Shaping a minibinder for proteasome assembly chaperone 3

How does a helix get a grip on a surface made mostly of strands and loops? Such a surface mixes greasy side chains, which are best shielded from water, with polar groups that need a new hydrogen-bond partner whenever water is pushed away. This is the problem posed by our site on archaeal proteasome assembly chaperone 3.

Here is the target: MSRAKIIKEEIVERETTFFAVYIETKNANQLFLSEGEDKLGTLAVAIPQPQNLVGSPLSSILLGDRNMMIARALAELLAQKTKKIGLVSVFIKSVTEQEAAPILRKLMEKTLKK

And here is the starting minibinder, 91 residues long: NKYIKIFKELKKEAQADLKEAKEKKKGDSEDMDTLIDGFDILIAAISLHIAALEAQKEGKISYSYYDNTVSSVSNFKAHRKSLADMLDALQ

Modelled complex:
Amino acid sequence: MSRAKIIKEEIVERETTFFAVYIETKNANQLFLSEGEDKLGTLAVAIPQPQNLVGSPLSSILLGDRNMMIARALAELLAQKTKKIGLVSVFIKSVTEQEAAPILRKLMEKTLKK
Amino acid sequence: NKYIKIFKELKKEAQADLKEAKEKKKGDSEDMDTLIDGFDILIAAISLHIAALEAQKEGKISYSYYDNTVSSVSNFKAHRKSLADMLDALQ
Repeated sequence: MSRAKIIKEEIVERETTFFAVYIETKNANQLFLSEGEDKLGTLAVAIPQPQNLVGSPLSSILLGDRNMMIARALAELLAQKTKKIGLVSVFIKSVTEQEAAPILRKLMEKTLKK
Repeated sequence: NKYIKIFKELKKEAQADLKEAKEKKKGDSEDMDTLIDGFDILIAAISLHIAALEAQKEGKISYSYYDNTVSSVSNFKAHRKSLADMLDALQ
């Protein structure tokens, strides 16, 4: 029985450091994305469509009320790329959601390459 | 608090869907396992909201994650509906 895989990554953008903590478990992948320090933010879940159905993963916000659009979008992308339930937490403080979106997507892609 | 009652009713609906999914699962099915786990995660999230609201009602905590309770009700209702639709599609 293999244990959960854990990856830590970071990226510097706009003179701010963004951190990723990524945890793979058998049934789900959890990605915590944070500005400045590792923190829990708005948490979204995405469920991949069954193999016999076409469409984007189903997403919803489980906790929190800020940055909901990017949290849902990244959870959907994570579920789509990995074909597993995706959980994404987003904590940002100095950048707008629009500014954060490309940064966090880049950080996610860097993290998933490992 | 009416939101506690609403969440409890939604939890019961999700639990019924979960039971249906487990009863309808035949053999190994990764898609059905994913749906079952999706329902389990939704039920856990609803249960957390109920527990936090009950604790807040009793003055034991202040819990910022519940500032938008109306939005959370809408989100969970839509999420449960969509999972149930996926379950129906697998049948």

All the structures and outcomes we will discuss come from computation, with nothing measured. The binder meets the target through its second and third helices and the loop between them. Each trial alters the best design so far, which I call the parent sequence, and every change is in the binder.

We begin in the third helix with p.His79Phe. The histidine rests against the target's Leu58 and Ser60. This change is predicted to boost binding, and it enters the parent sequence. Phenylalanine keeps both neighbors and also reaches the target's Val45 and Ile47. Binder Ile41 now meets that valine too, although binder Asp31, Asp37 and Leu83 each give up some packing. A nonpolar ring probably suits these hydrocarbon side chains better than a polar imidazole does.

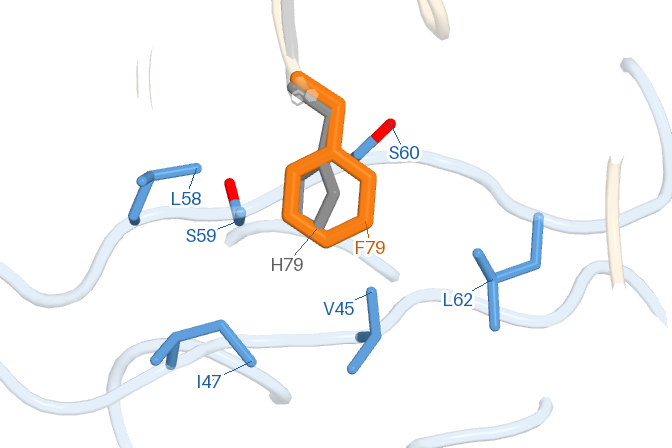
Here is p.His79Phe, with the old side chain in gray, the new one in orange, and target residues including Val45, Ile47, Leu58 and Ser60 in blue. Throughout, dashed lines are the polar contacts of just the one model drawn; the text counts only contacts that most of the models share.

One helical turn along comes p.Ser82Asp, at a serine that touches the target's Leu58. Predicted affinity is higher, so Asp82 is carried forward. The aspartate touches the same leucine, while binder Asn68 gains a hydrogen bond to the backbone of target Gly64, and binder Phe79 extends to target Ser59. These contacts do not explain why a carboxylate should help here.

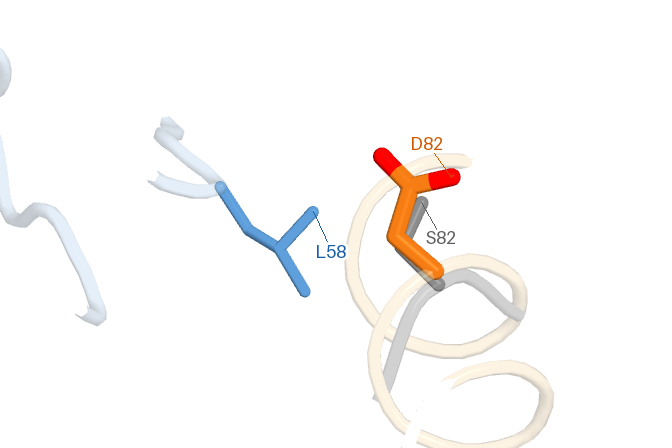
The change p.Ser82Asp is shown beside target Leu58.

The next trial, p.Phe79Gln, replaces the ring that spans the target's Val45, Ile47, Leu58, Ser59 and Ser60. It is strongly disfavored by the calculation. Glutamine contacts only Ser60 of that group, forming a hydrogen bond with it. That bond is presumably poor compensation for uncovering the nonpolar patch.

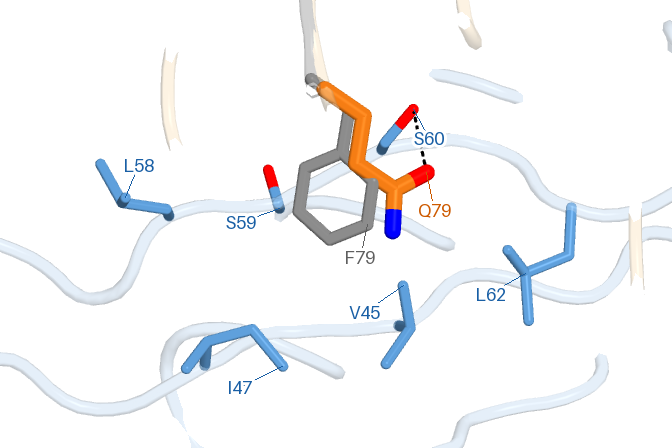
Target Val45, Ile47, Leu58 and Ser60 surround p.Phe79Gln.

Now take p.Leu83Pro, where the third-helix leucine only grazes the target's Ile47 and Leu58. We get a large predicted loss. The binder docks differently, with the proline against target Glu76, Leu77 and Gln80. Proline lacks the amide hydrogen that a helical backbone uses for bonding, so it may distort the helix that presents binder Phe79.

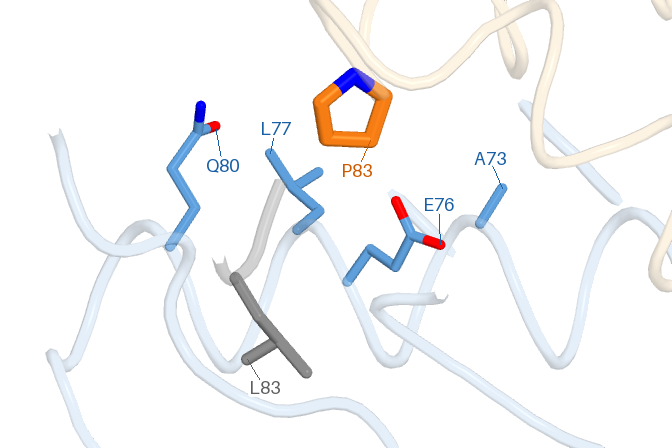
With the old binder laid onto the new pose, p.Leu83Pro appears near target Ala73, Glu76, Leu77 and Gln80.

In the binder's loop, p.Asn68Ser replaces an asparagine that lies against target Gly64 and hydrogen-bonds to its backbone. Predicted binding is essentially unchanged, and the parent sequence keeps its asparagine. The serine leans on target Asp65 instead, apparently a roughly even exchange.

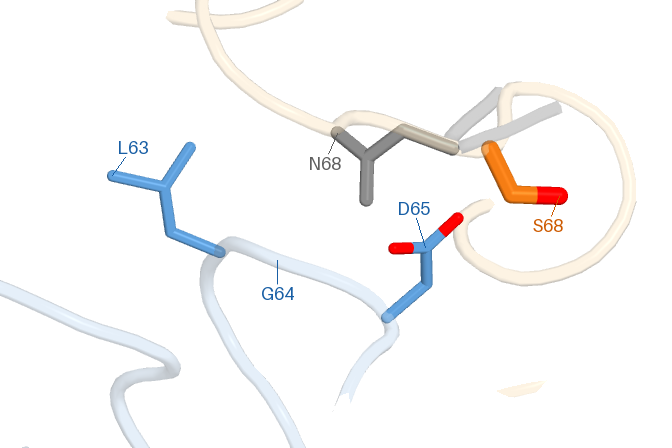
We see p.Asn68Ser next to target Leu63, Gly64 and Asp65.

The following trial combines p.Phe76Leu and p.Met86Phe in the third helix. The original phenylalanine contacts target Leu62, and the methionine lies among target Gln49, Pro50 and Leu58. Together the changes are predicted to weaken binding greatly. Binder Leu76 still meets target Leu62, while binder Phe86 trades target Gln49 for Ile47. A smaller side chain at one position or a stiffer one at the other could spoil the fit, but we cannot separate the two.

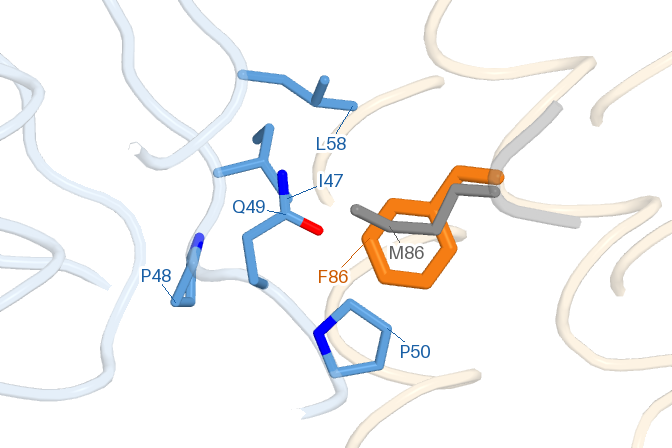
This view shows p.Met86Phe with target Ile47, Gln49, Pro50 and Leu58.

With p.Phe79Ser we return to the ring lying over the target's Val45, Ile47 and Leu58. Predicted affinity is far lower. Serine hydrogen-bonds to target Ser60 but retains none of the ring's packing, even though binder Leu83 picks up target Ile47. It seems both too short and too polar to cover this surface.

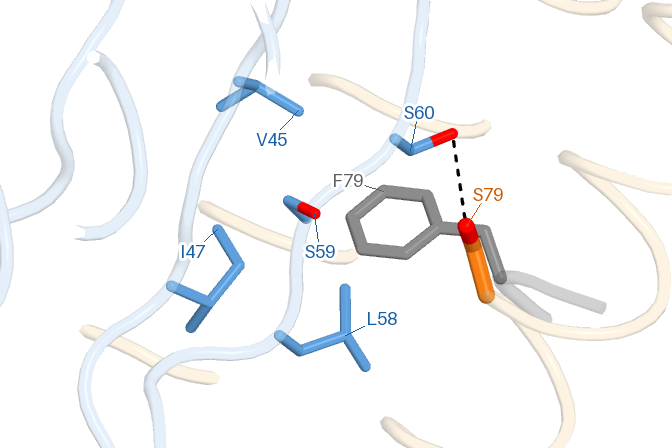
The change p.Phe79Ser is drawn with target Val45, Ile47, Leu58 and Ser60.

Next, p.Ala45Met is paired with p.Asp82Tyr. The alanine, in the second helix, sits against target Leu62, and the aspartate against target Leu58. The calculation heavily disfavors this pair. It finds no reliable placement for the binder, so there are no new contacts to interpret. Both replacements add bulk, and crowding by either is a plausible cause.

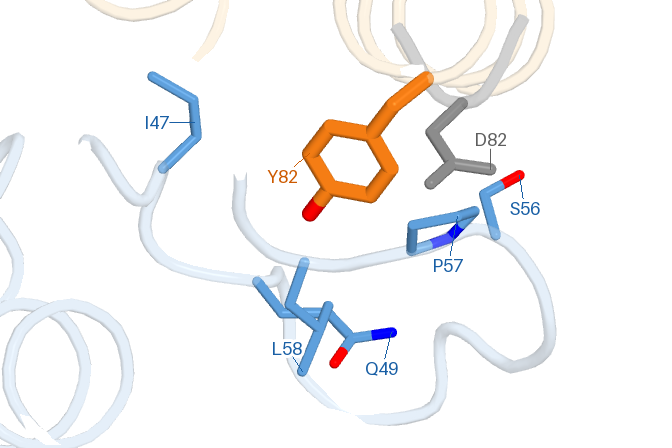
Here p.Asp82Tyr appears with target Ile47, Gln49, Ser56, Pro57 and Leu58.

Consider p.Phe79Lys together with p.Met86Ala. The ring covers the patch around target Val45 and Ile47, while the methionine reaches target Gln49, Pro50 and Leu58. The result is a steep predicted loss, and the binder's position becomes uncertain. Putting a charge on a greasy patch could be costly, as could trimming methionine to a methyl group, though this trial isolates neither effect.

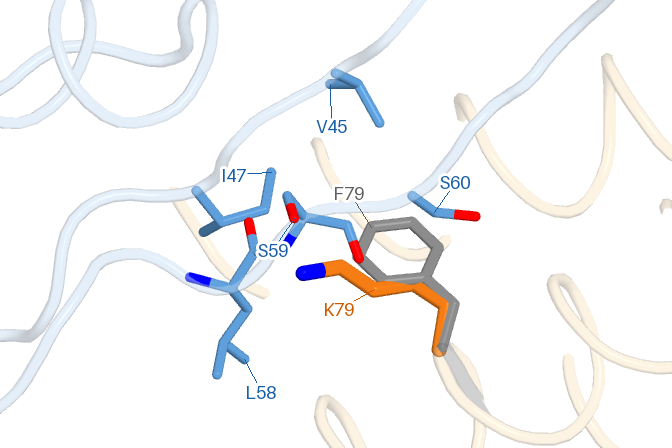
The variant is laid onto the earlier design's pose to show p.Phe79Lys near target Val45, Ile47, Leu58 and Ser60.

Another trial joins p.Asp67Gln, at a loop residue that just brushes target Asp65, with p.Phe79Gln, at the ring over target Val45 and Ile47. This is predicted to diminish binding sharply, and no dependable arrangement of the complex emerges. Because p.Phe79Gln alone already gives a large predicted loss, we learn little about binder position 67.

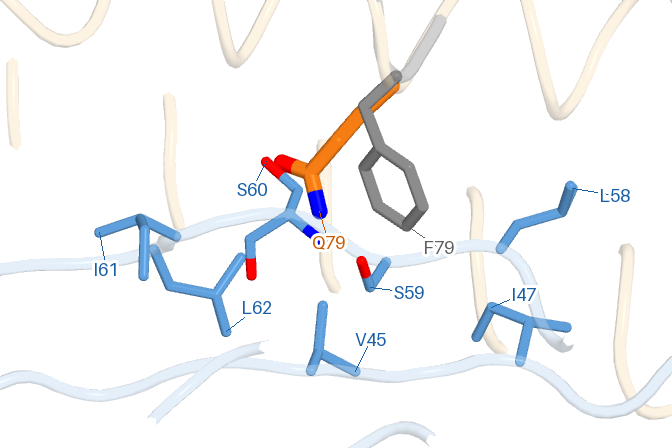
Overlaid on the earlier design's pose, p.Phe79Gln is shown with target Val45, Ile47 and Leu58 through Leu62.

In the second helix, p.Ile41Trp replaces an isoleucine nestled among the target's Val45, Leu62 and Ile85. Predicted affinity falls a long way, and the binder cannot be placed with confidence. My inference is that the broad indole does not fit a space suited to a compact, branched side chain.

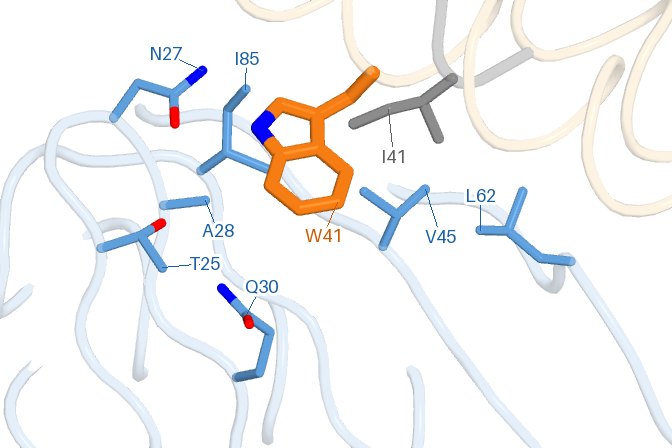
Target residues around p.Ile41Trp include Asn27, Val45, Leu62 and Ile85.

Now p.Met86Tyr alters the methionine beside target Gln49, Pro50 and Leu58. It is predicted to weaken binding substantially. Tyrosine keeps those neighbors and even adds a hydrogen bond to the glutamine, while binder Phe79 loses touch with target Leu58. The contacts hardly explain so large an effect, though a flexible methionine may settle here more easily than a rigid ring.

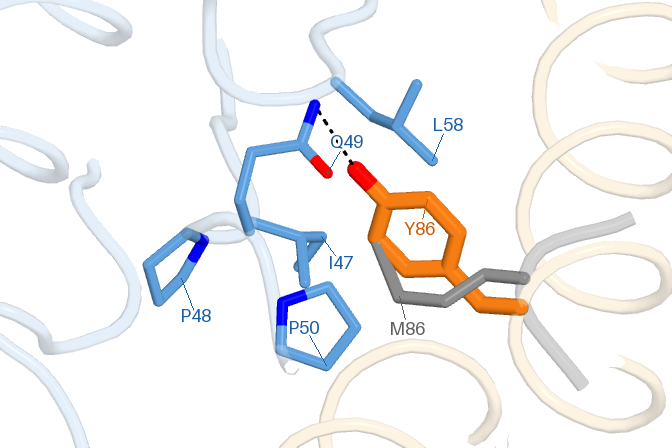
We see p.Met86Tyr among target Ile47, Gln49, Pro50 and Leu58.

Back in the loop, we have p.Asp67Ser with p.Asn68Ser. The aspartate lightly touches target Asp65, and the asparagine bonds to the backbone of target Gly64. The pair is favored by the calculation, and both serines join the parent sequence. Binder Ser68 rests on target Asp65 and hydrogen-bonds to it through its own backbone, while binder Tyr66 forms a backbone-to-backbone bond with target Gly64. Binder Phe79 lets go of target Leu58.

Since p.Asn68Ser alone is about neutral, the predicted gain appears to need p.Asp67Ser, by itself or in combination. Binder Ser67 only skims the target, but removing a negative charge near target Asp65 may let the loops settle together.

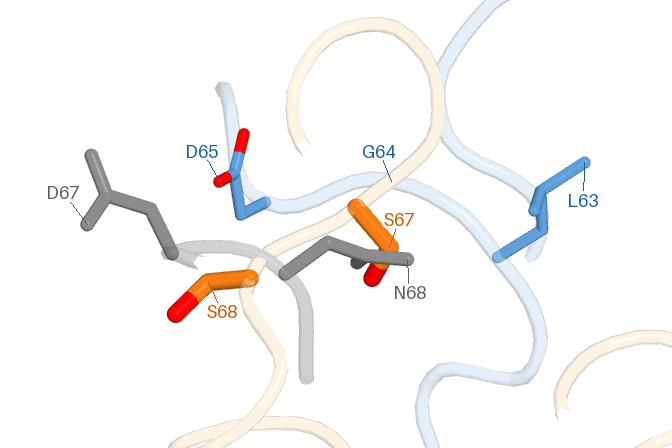
Both p.Asp67Ser and p.Asn68Ser are shown with target Leu63, Gly64 and Asp65.

On this parent sequence, p.Asp82Thr replaces the aspartate next to target Leu58. A large predicted loss follows. Threonine still touches that leucine, and binder Phe79 gains target Leu62, but binder Ile41 leaves target Val45 and binder Ser68 loses its bond to target Asp65. The local contact offers no explanation. Threonine branches close to the backbone, which may sit poorly in this helix.

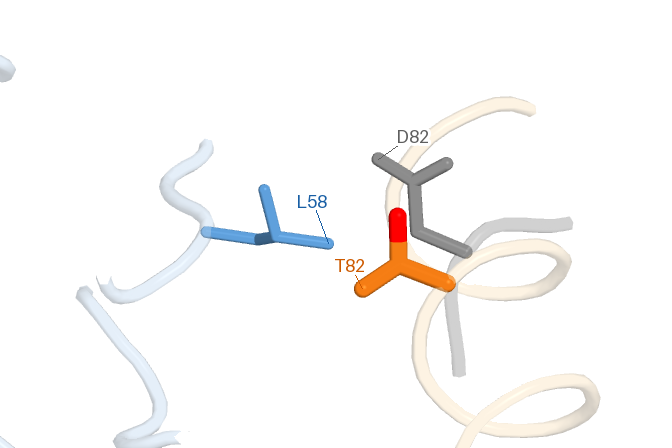
Target Leu58 is drawn beside p.Asp82Thr.

Then come p.Asp37Leu and p.Met86Ser together. The second-helix aspartate hydrogen-bonds to target Asn27, and the methionine at this stage contacts target Ile47, Gln49, Pro50 and Leu58. Predicted affinity is much lower. The new leucine touches target Asn27 and Ile85 but cannot make the hydrogen bond, and the serine scarcely reaches target Pro50 and Leu58. The missing bond, the missing packing, or both could be responsible.

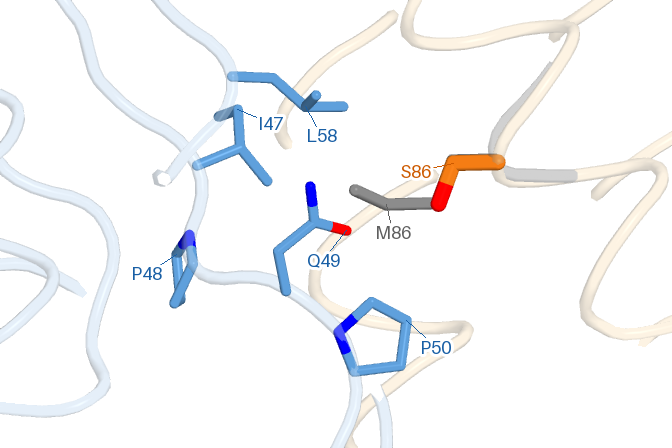
This view places p.Met86Ser with target Ile47, Gln49, Pro50 and Leu58.

With p.Phe79Asp, we change a ring that now rests on target Val45, Ile47, Ser59 and Ser60. The calculation strongly disfavors it. Aspartate offers only a hydrogen bond to target Ser60, and packing is also lost between binder Ile41 and target Val45, and between binder Phe76 and target Leu62. A short, strongly hydrated carboxylate is probably a poor match for these nonpolar surroundings.

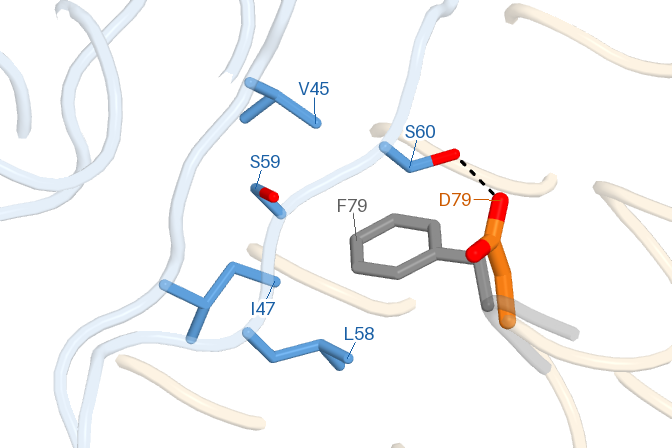
Here is p.Phe79Asp with target Val45, Ile47, Ser59 and Ser60.

At the same position, p.Phe79Ile swaps the ring over target Val45 and Ile47 for a branched hydrocarbon. This is predicted to diminish binding greatly. Isoleucine touches only target Ser60, while binder Ile41 parts from target Val45 and binder Ser68 from target Asp65. Being hydrophobic is apparently not enough, and the reach and flat face of phenylalanine seem to matter too.

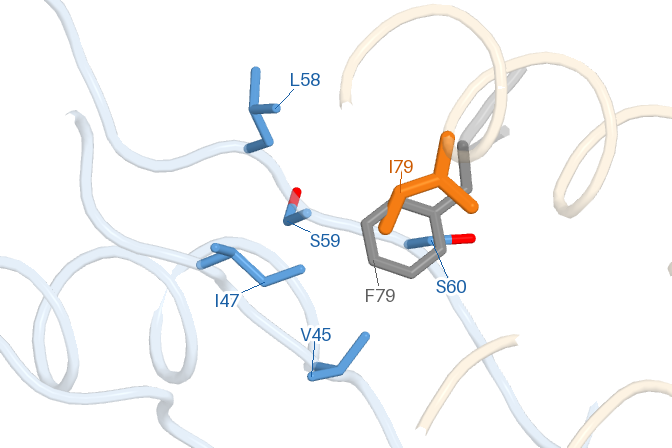
The change p.Phe79Ile appears beside target Val45, Ile47, Ser59 and Ser60.

The best design overall carries p.Asp67Ser, p.Asn68Ser, p.His79Phe and p.Ser82Asp. Its predicted binding is far stronger than that of the starting design, and its interface is modelled with confidence.

Its sequence is: NKYIKIFKELKKEAQADLKEAKEKKKGDSEDMDTLIDGFDILIAAISLHIAALEAQKEGKISYSYYSSTVSSVSNFKAFRKDLADMLDALQ

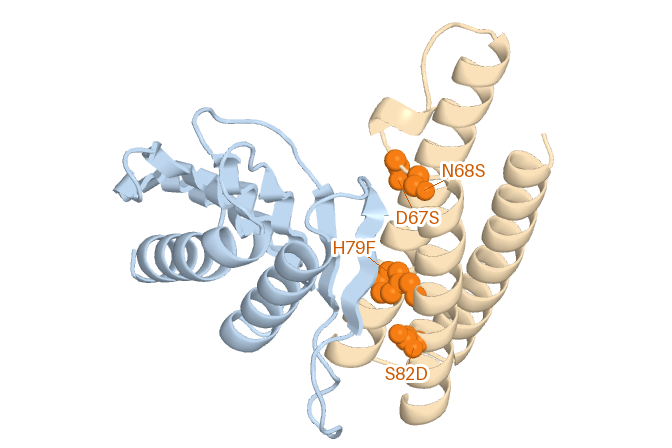
The whole final complex has the target in pale blue and the binder in pale orange, with side chains that differ from the start as orange spheres.

So what does this target want from a binder? Most clearly, the predictions favor a nonpolar aromatic ring at binder position 79, where phenylalanine reaches across target Ser60 to Val45 and Ile47. On either side, they favor compact Ile41 of the binder against target Val45, Leu62 and Ile85, and flexible binder Met86 beside target Pro50 and Leu58. They prefer aspartate to serine or threonine at binder position 82, for reasons that remain unclear, and small, uncharged serines at 67 and 68, opposite target Gly64 and Asp65.

The favored design also keeps binder Ala45 and Phe76 against target Leu62, with hydrogen bonds from binder Asp37 to target Asn27, and from binder Asp31 and His49 to the target's backbone. None of those positions is tested on its own. The predictions argue against polar, charged or shorter branched side chains at binder position 79, tryptophan at 41, tyrosine at 86, and proline at 83 in the third helix. At positions 79 and 86, they favor a well-fitting nonpolar side chain even over one that adds a hydrogen bond.